The target was a VCBS domain-containing protein from Chromobacterium, and the sequence used may represent a single domain of it. The site lay mainly across β-strands and their adjoining loops, and the binder was a 120-residue nanobody, numbered here sequentially along its chain. All structures and binding effects described here were computed, and none was measured.

Target sequence: AKDGTAHDITVVVNGVNDAATFSGNDAGAVTEDLNVSAANTLDYSGKLNVADADQGQASFDTTRVDNKTNNLGSITIDADGNWHYSVDNAKVQYLGQGDTRTEVFTVYAKDGTAHDITVVVNGVND

Starting nanobody: QVKLQQSGGGLVQPGGSLRLSCAASESLYSRHLLGWYRQAPGNQRELVATIFGDAVPQYADSVKGRFTISRDNAKNTVYLQMNNLEPGDTAVYYCNLVRIRIGRPNDKYWGQGTQVTVSS

Computed backbone of the complex, before any changes:
Amino acid sequence: AKDGTAHDITVVVNGVNDAATFSGNDAGAVTEDLNVSAANTLDYSGKLNVADADQGQASFDTTRVDNKTNNLGSITIDADGNWHYSVDNAKVQYLGQGDTRTEVFTVYAKDGTAHDITVVVNGVND
Amino acid sequence: QVKLQQSGGGLVQPGGSLRLSCAASESLYSRHLLGWYRQAPGNQRELVATIFGDAVPQYADSVKGRFTISRDNAKNTVYLQMNNLEPGDTAVYYCNLVRIRIGRPNDKYWGQGTQVTVSS
Repeated sequence: AKDGTAHDITVVVNGVNDAATFSGNDAGAVTEDLNVSAANTLDYSGKLNVADADQGQASFDTTRVDNKTNNLGSITIDADGNWHYSVDNAKVQYLGQGDTRTEVFTVYAKDGTAHDITVVVNGVND
Repeated sequence: QVKLQQSGGGLVQPGGSLRLSCAASESLYSRHLLGWYRQAPGNQRELVATIFGDAVPQYADSVKGRFTISRDNAKNTVYLQMNNLEPGDTAVYYCNLVRIRIGRPNDKYWGQGTQVTVSS
């Protein structure tokens, strides 16, 4: 314990336990040239769950997705946490066999609490 | 520096099963991309299976429905369960670990290789 500057909870920090918490699927994987859609995309769908210590906020902000890395693909998420990653298979053809690309997206609960979704792209070329 | 120690493999009849193991010298985390590759004589090394966190594993078309990748984080081990083996599965199998590093190059590590031979 420290010097007692932050008391044992006597100074209640508003929001200490208010932030949304996340569980479920926050990782995805696609492989170049494998399971390519009719639109020539690589796709992955997952579901992230949110639990809210605050009143009535157990859902996702569907309008806010940030790119944490320089992503070639994109992600969508609905209010229930169903998310979908898509990337044009042509954009990832430069990946050699055994190479990987990591694409990180930040999604948000309605209370503004952030959580990252990470999708890896495996190369198979050559 | 991560070391990957492989075990399992050997000679098996067509239709048989084998389980390959790959033990890592460090703790496995959800941000490790784990995989199995194989290389038959005269061929390029090819992806067999990968697993990343709790994502649905990815498999090469030639092994779907027959092979299953899994991990046991308590034992720092990744497995490849190979069922209904065919002569075309004969190869040296390599496990692979990629440490995902945001804002830095990923680190890649390979196991020493394990021979699997399926003979009729």

In the starting model, which was the first working design, CDR2 lay along target residues Asn25 to Ala29 and reached Tyr44, Thr118, Val120 and Asn122. CDR1 met Asp26, Thr100 and Val120, while CDR3 met Asp99, Thr102 and Val120.

Following Phe52Gln and Ala55Lys in CDR2, the nanobody was predicted to bind far less tightly. Phe52 had rested against target Ala27, Thr118 and Val120, and Ala55 against Gly28 and Tyr44, but the variant could not be placed reliably. Polar side chains may suit these largely nonpolar surfaces poorly, although neither change was tried alone.

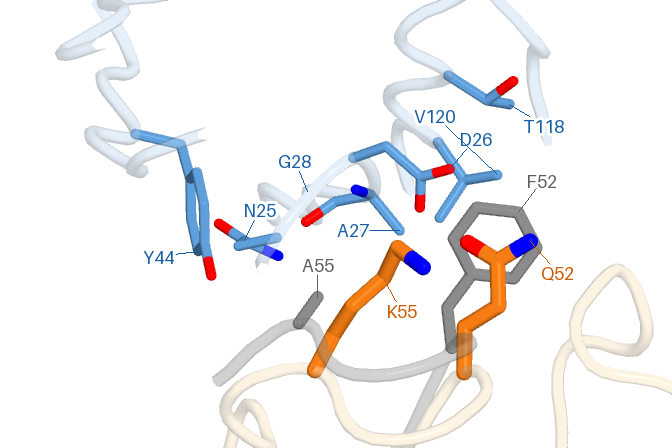
Phe52Gln and Ala55Lys laid onto the earlier pose near target Ala27, Gly28, Tyr44 and Val120, with old side chains gray, new ones orange and target residues blue. In every panel, a dashed line is a polar contact in that particular model; a bond that most other predictions lack is treated as absent in the text.

For Gln58Glu, also in CDR2, the predicted outcome was essentially unchanged affinity. Glutamine had hydrogen-bonded to the backbone of target Ala29, whereas glutamate touched Val30 and bonded to Thr31. One polar contact apparently replaced another, and Gln58 stayed.

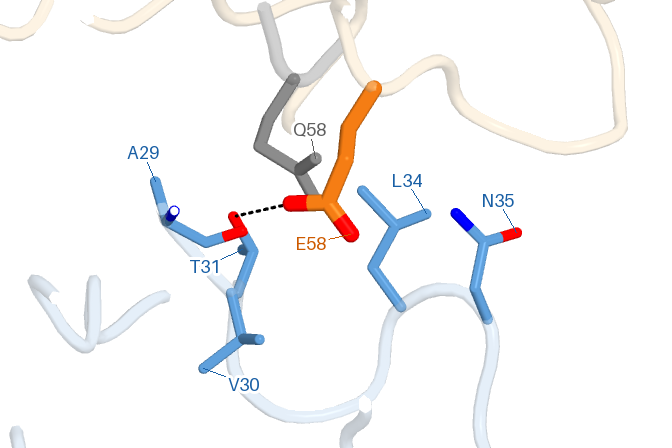
Gln58Glu beside target Ala29, Val30 and Thr31.

Gln58Tyr made the nanobody a far worse binder in the prediction. No dependable pose emerged, so nothing could be compared with the glutamine's bond to target Ala29. A large, rigid ring may be hard to accommodate against this strand.

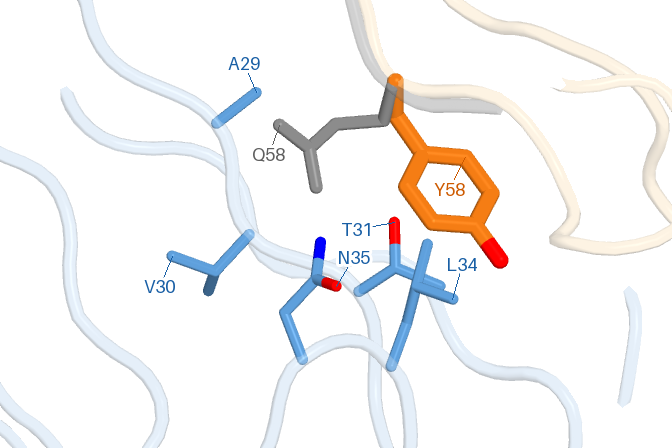
Gln58Tyr laid onto the earlier pose near target Ala29, Val30 and Thr31.

Introducing Lys108Arg in CDR3 left predicted binding intact. The lysine's salt bridge to target Asp99 gave way to hydrogen bonds with Asn122 and the Gly98 backbone. The exchange seemed an even one, and lysine was retained.

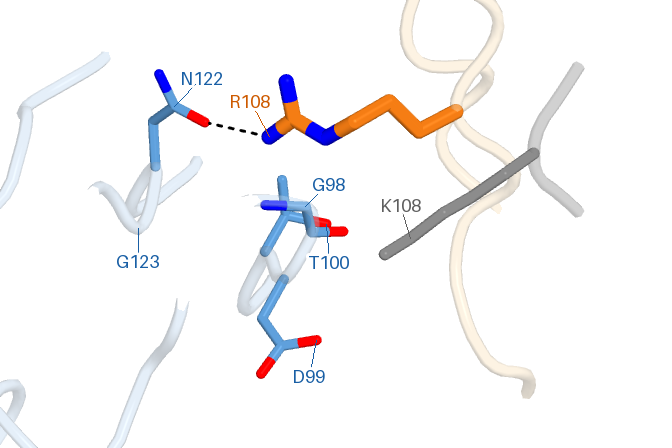
Lys108Arg near target Gly98, Asp99 and Asn122.

After Asp54Asn in CDR2, the nanobody was expected to bind far more tightly. Aspartate had bonded to target Asn25 but held its negative charge close to Asp26. The neutral amide kept the Asn25 bond and added another to the Gly24 backbone. Relief of charge repulsion was a likely explanation, and this variant became the working design.

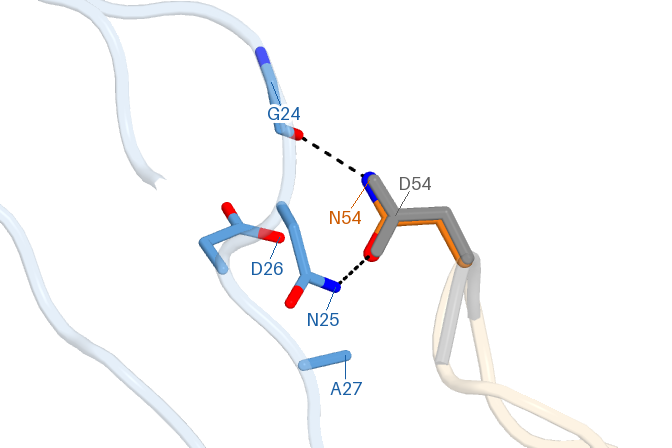
Asp54Asn beside target Gly24, Asn25 and Asp26.

For Phe52Val with Tyr59Glu, both in CDR2, the prediction was a large loss of affinity. Valine touched target Ala27 and Gly28 but no longer reached Thr118 or Val120, and binder Thr50 lost its hold on Asn122. Residue 59 only grazed Leu34 in either form. The missing ring was therefore the more plausible cause, though it was not isolated.

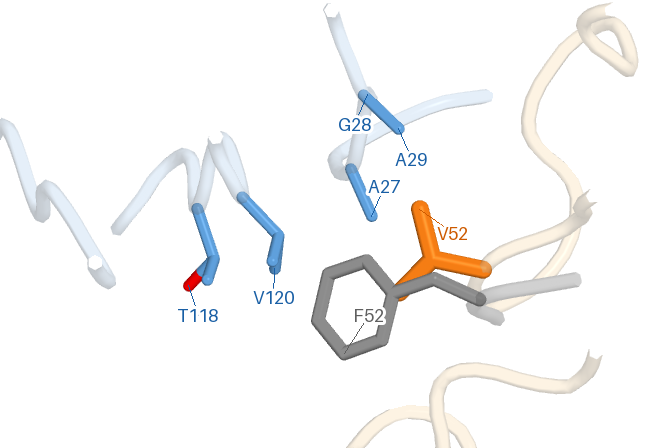
Phe52Val among target Ala27, Gly28, Thr118 and Val120.

Together, the CDR2 changes Thr50Pro and Asn54Phe made modelled binding far worse. Proline could not reproduce the threonine's hydrogen bond to target Asn122, and phenylalanine found no stable partner in place of Gly24 and Asn25. Binder Leu33 also left Thr100 and Val120. Either change could have been responsible.

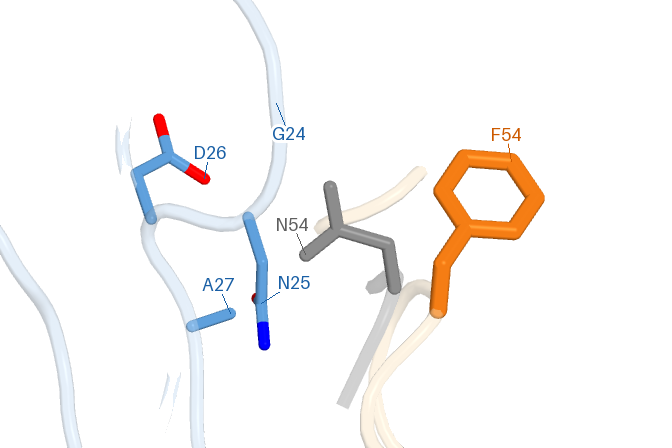
Asn54Phe near target Gly24, Asn25 and Asp26.

Introducing Phe52Leu with Asn54Tyr greatly lowered predicted binding. Leucine kept target Ala27 and Val120 but lost Thr118, while tyrosine gave up the asparagine's hydrogen bonds without gaining a lasting contact. The pose shifted, again separating binder Leu33 from Thr100 and Val120. Neither aromatic residue tried at position 54 had engaged the polar loop, although both came with a second change.

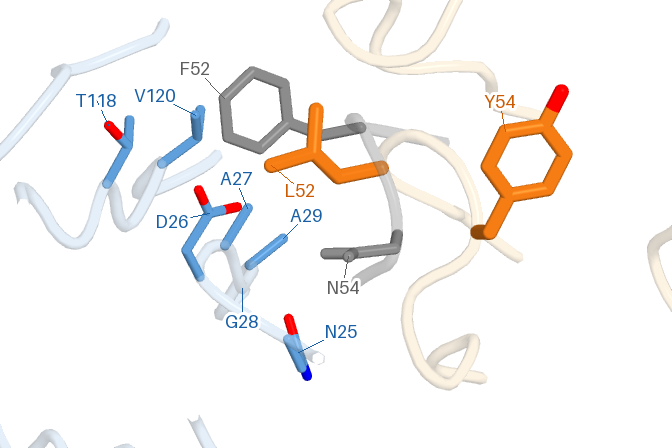
Phe52Leu and Asn54Tyr near target Asn25, Ala27, Thr118 and Val120.

Following Val98Ile in CDR3, the nanobody was predicted to bind about as tightly as the working design. The extra methylene turned a glancing contact with target Thr100 into a fuller one. This was apparently too little to matter, and valine remained.

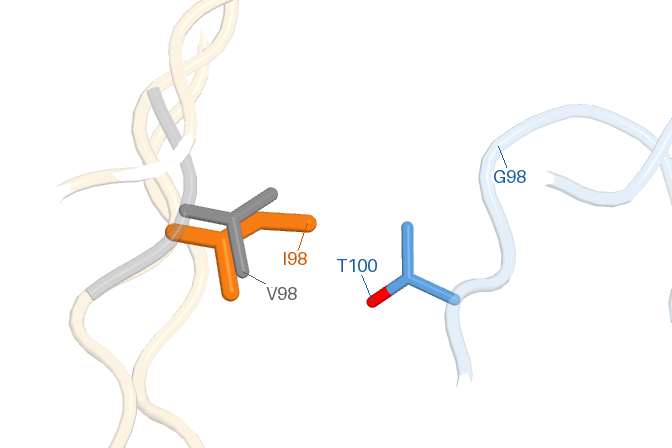
Val98Ile beside target Gly98 and Thr100.

For Leu33Tyr in CDR1, the computed outcome was a gain of affinity. Tyrosine preserved the leucine's contacts with target Thr100 and Val120 and extended to Asn122. Framework Tyr37 gained a hydrogen bond to Asn122 as Thr50 lost its own, and Arg45 met Gln97. A broad ring with a polar tip plausibly suited this mixed surface, and the change was carried forward.

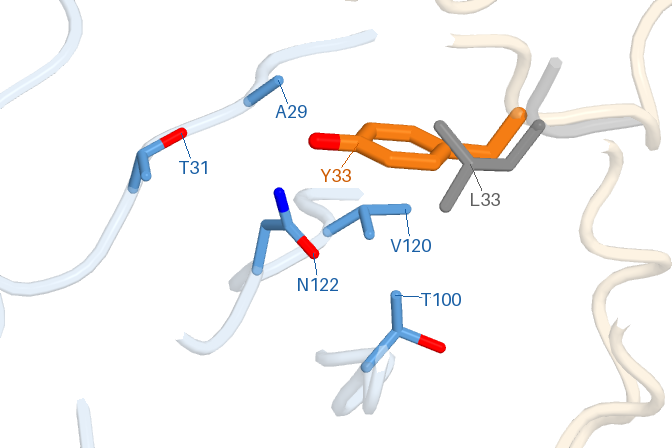
Leu33Tyr against target Thr100, Val120 and Asn122.

Gly53Lys and Gln58Val, made together in CDR2, improved predicted binding. Where glycine had made no sustained contact, lysine formed a salt bridge with target Asp26 and lay against Ala27. Valine surrendered the glutamine's hydrogen bonds to Ala29 and Thr31, keeping only a nonpolar contact with Ala29. The new charge pair was an attractive explanation, but neither change was tested separately. Both entered the working design.

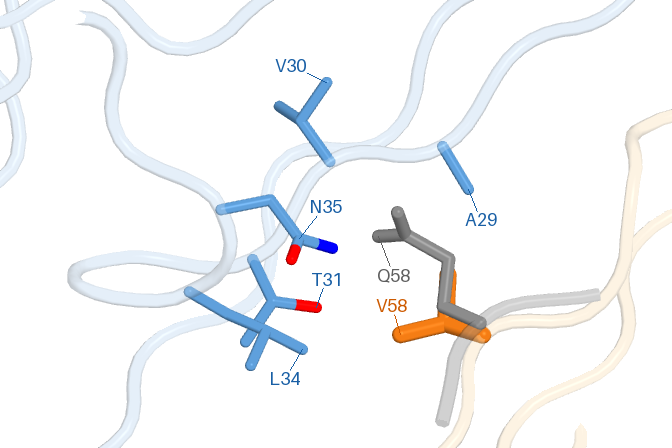
Gln58Val beside target Ala29, Val30 and Thr31.

Introducing Val58Glu with the CDR3 change Asp107Glu left expected binding much as it was. Glu58 traded target Ala29 for Val30 and Leu34 and hydrogen-bonded to Thr31, while residue 107 engaged the target in neither form. The pair was not adopted.

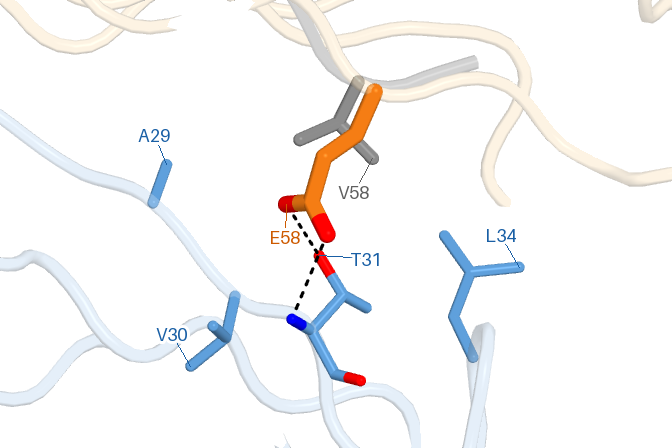
Val58Glu, from the paired variant, near target Val30, Thr31 and Leu34.

With Val58Glu alone, the nanobody was again predicted to bind about as tightly. Glutamate kept the contact with target Ala29 and added Val30, Leu34 and bonds to Thr31. The cost of stripping water from a carboxylate may have offset these additions, and valine stayed.

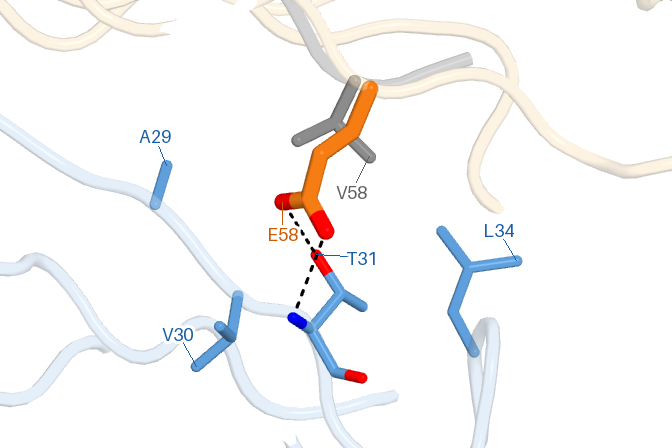
Val58Glu beside target Ala29, Val30, Thr31 and Leu34.

For Asn54Lys, the prediction was no appreciable change in affinity. Asparagine had by then formed a network of hydrogen bonds from target Gly24 to Ala27, whereas lysine merely lay against Asn25. Its positive charge near Asp26 may have compensated, suggesting that avoiding a negative charge mattered more than any particular bond. Asn54 was kept.

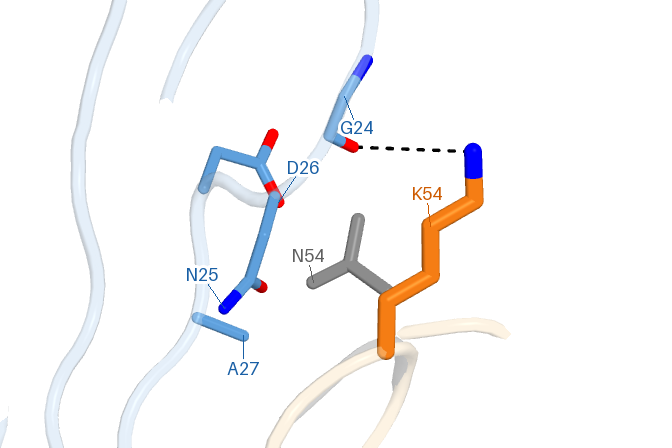
Asn54Lys near target Gly24, Asn25, Asp26 and Ala27.

Ala55Val made the nanobody bind worse in the model and was set aside. Valine touched the same target residues as alanine (Ala27, Gly28 and Tyr44), but binder Phe52 lost Thr118, the Asn54 backbone lost its bond to Asn25, and Tyr33 lost a bond to Asn122. The branched side chain probably displaced the loop from a snug seat.

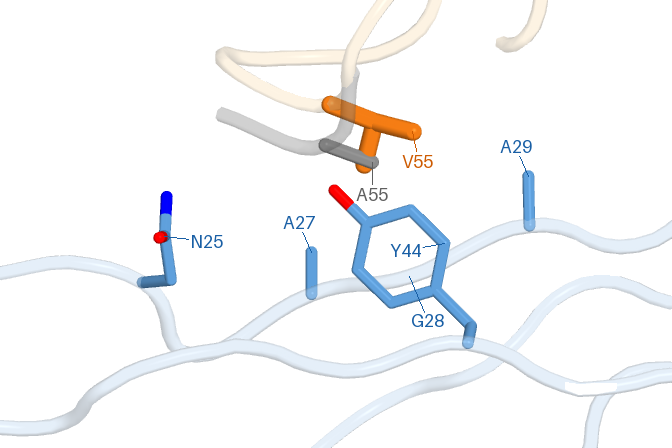
Ala55Val against target Ala27, Gly28 and Tyr44.

Introducing Thr50Ser lowered predicted binding, so threonine remained. It had only brushed target Asn122, and serine made no persistent contact. The bond from binder Tyr33 to Asn122 disappeared, hinting at a supporting role for the threonine methyl. That bond had also been lost without penalty in Asn54Lys, however, so the contacts did not fully explain the result.

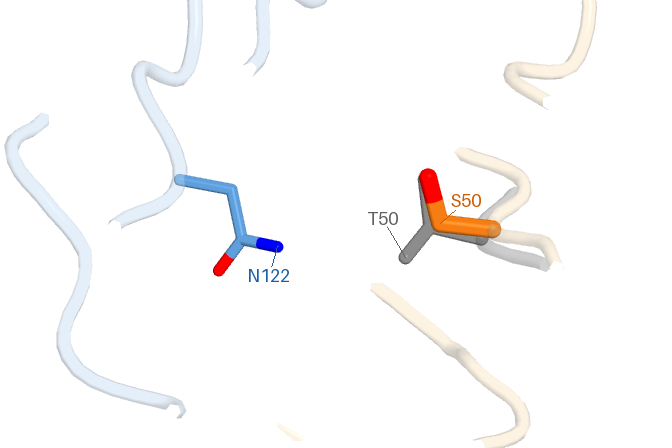
Thr50Ser near target Asn122.

Following Tyr59Asn, the nanobody was expected to bind about as tightly as before. Both residues made only marginal contact with target Leu34, so the ring seemed to contribute little to the interface. The change was not retained.

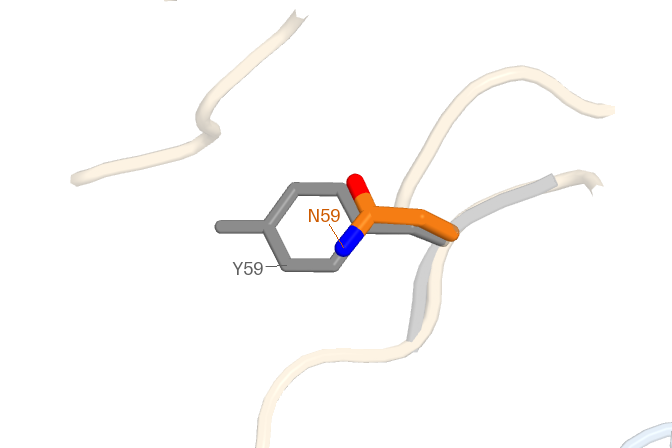
Tyr59Asn, with no target residue close enough to be drawn.

The best design overall carried Leu33Tyr, Gly53Lys, Asp54Asn and Gln58Val. Its interface was modelled with confidence, and it was predicted to bind far better than the starting nanobody.

Final nanobody: QVKLQQSGGGLVQPGGSLRLSCAASESLYSRHYLGWYRQAPGNQRELVATIFKNAVPVYADSVKGRFTISRDNAKNTVYLQMNNLEPGDTAVYYCNLVRIRIGRPNDKYWGQGTQVTVSS

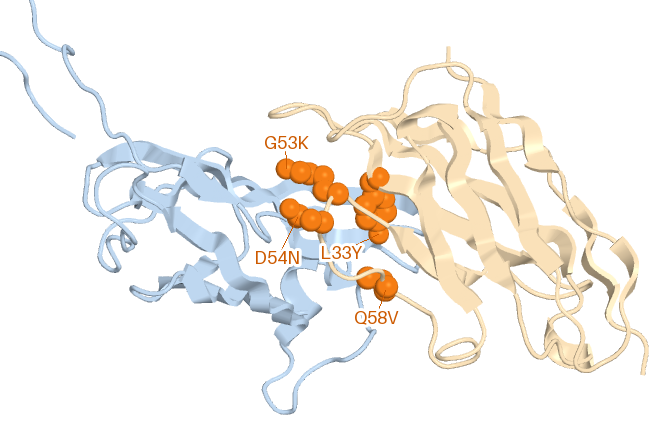
The final complex, with the target pale blue, the binder pale orange and the side chains that differ from the start shown as orange spheres.

Taken together, the predictions favored an interface centred on CDR2. Beside target Asp26, they preferred asparagine or lysine to aspartate at binder position 54, and the salt-bridging Lys53 was beneficial at least in combination with Val58. Across Thr100, Val120 and Asn122, they preferred tyrosine to leucine at position 33. They also favored keeping Phe52 over Ala27, Thr118 and Val120, a small alanine at 55 against Gly28 and Tyr44, and threonine at 50. Position 58 accepted glutamine, glutamate or valine, and the changes tried singly at 59, 98 and 108 made little difference.

The predictions argued against a negative charge at 54, added bulk at 55, tyrosine at 58 and serine at 50. Replacing Phe52, or placing an aromatic residue at 54, also appeared unfavorable, though only in paired changes. Additional contacts alone did not ensure higher predicted affinity, and the gains accompanied better matching of charge and shape to the target.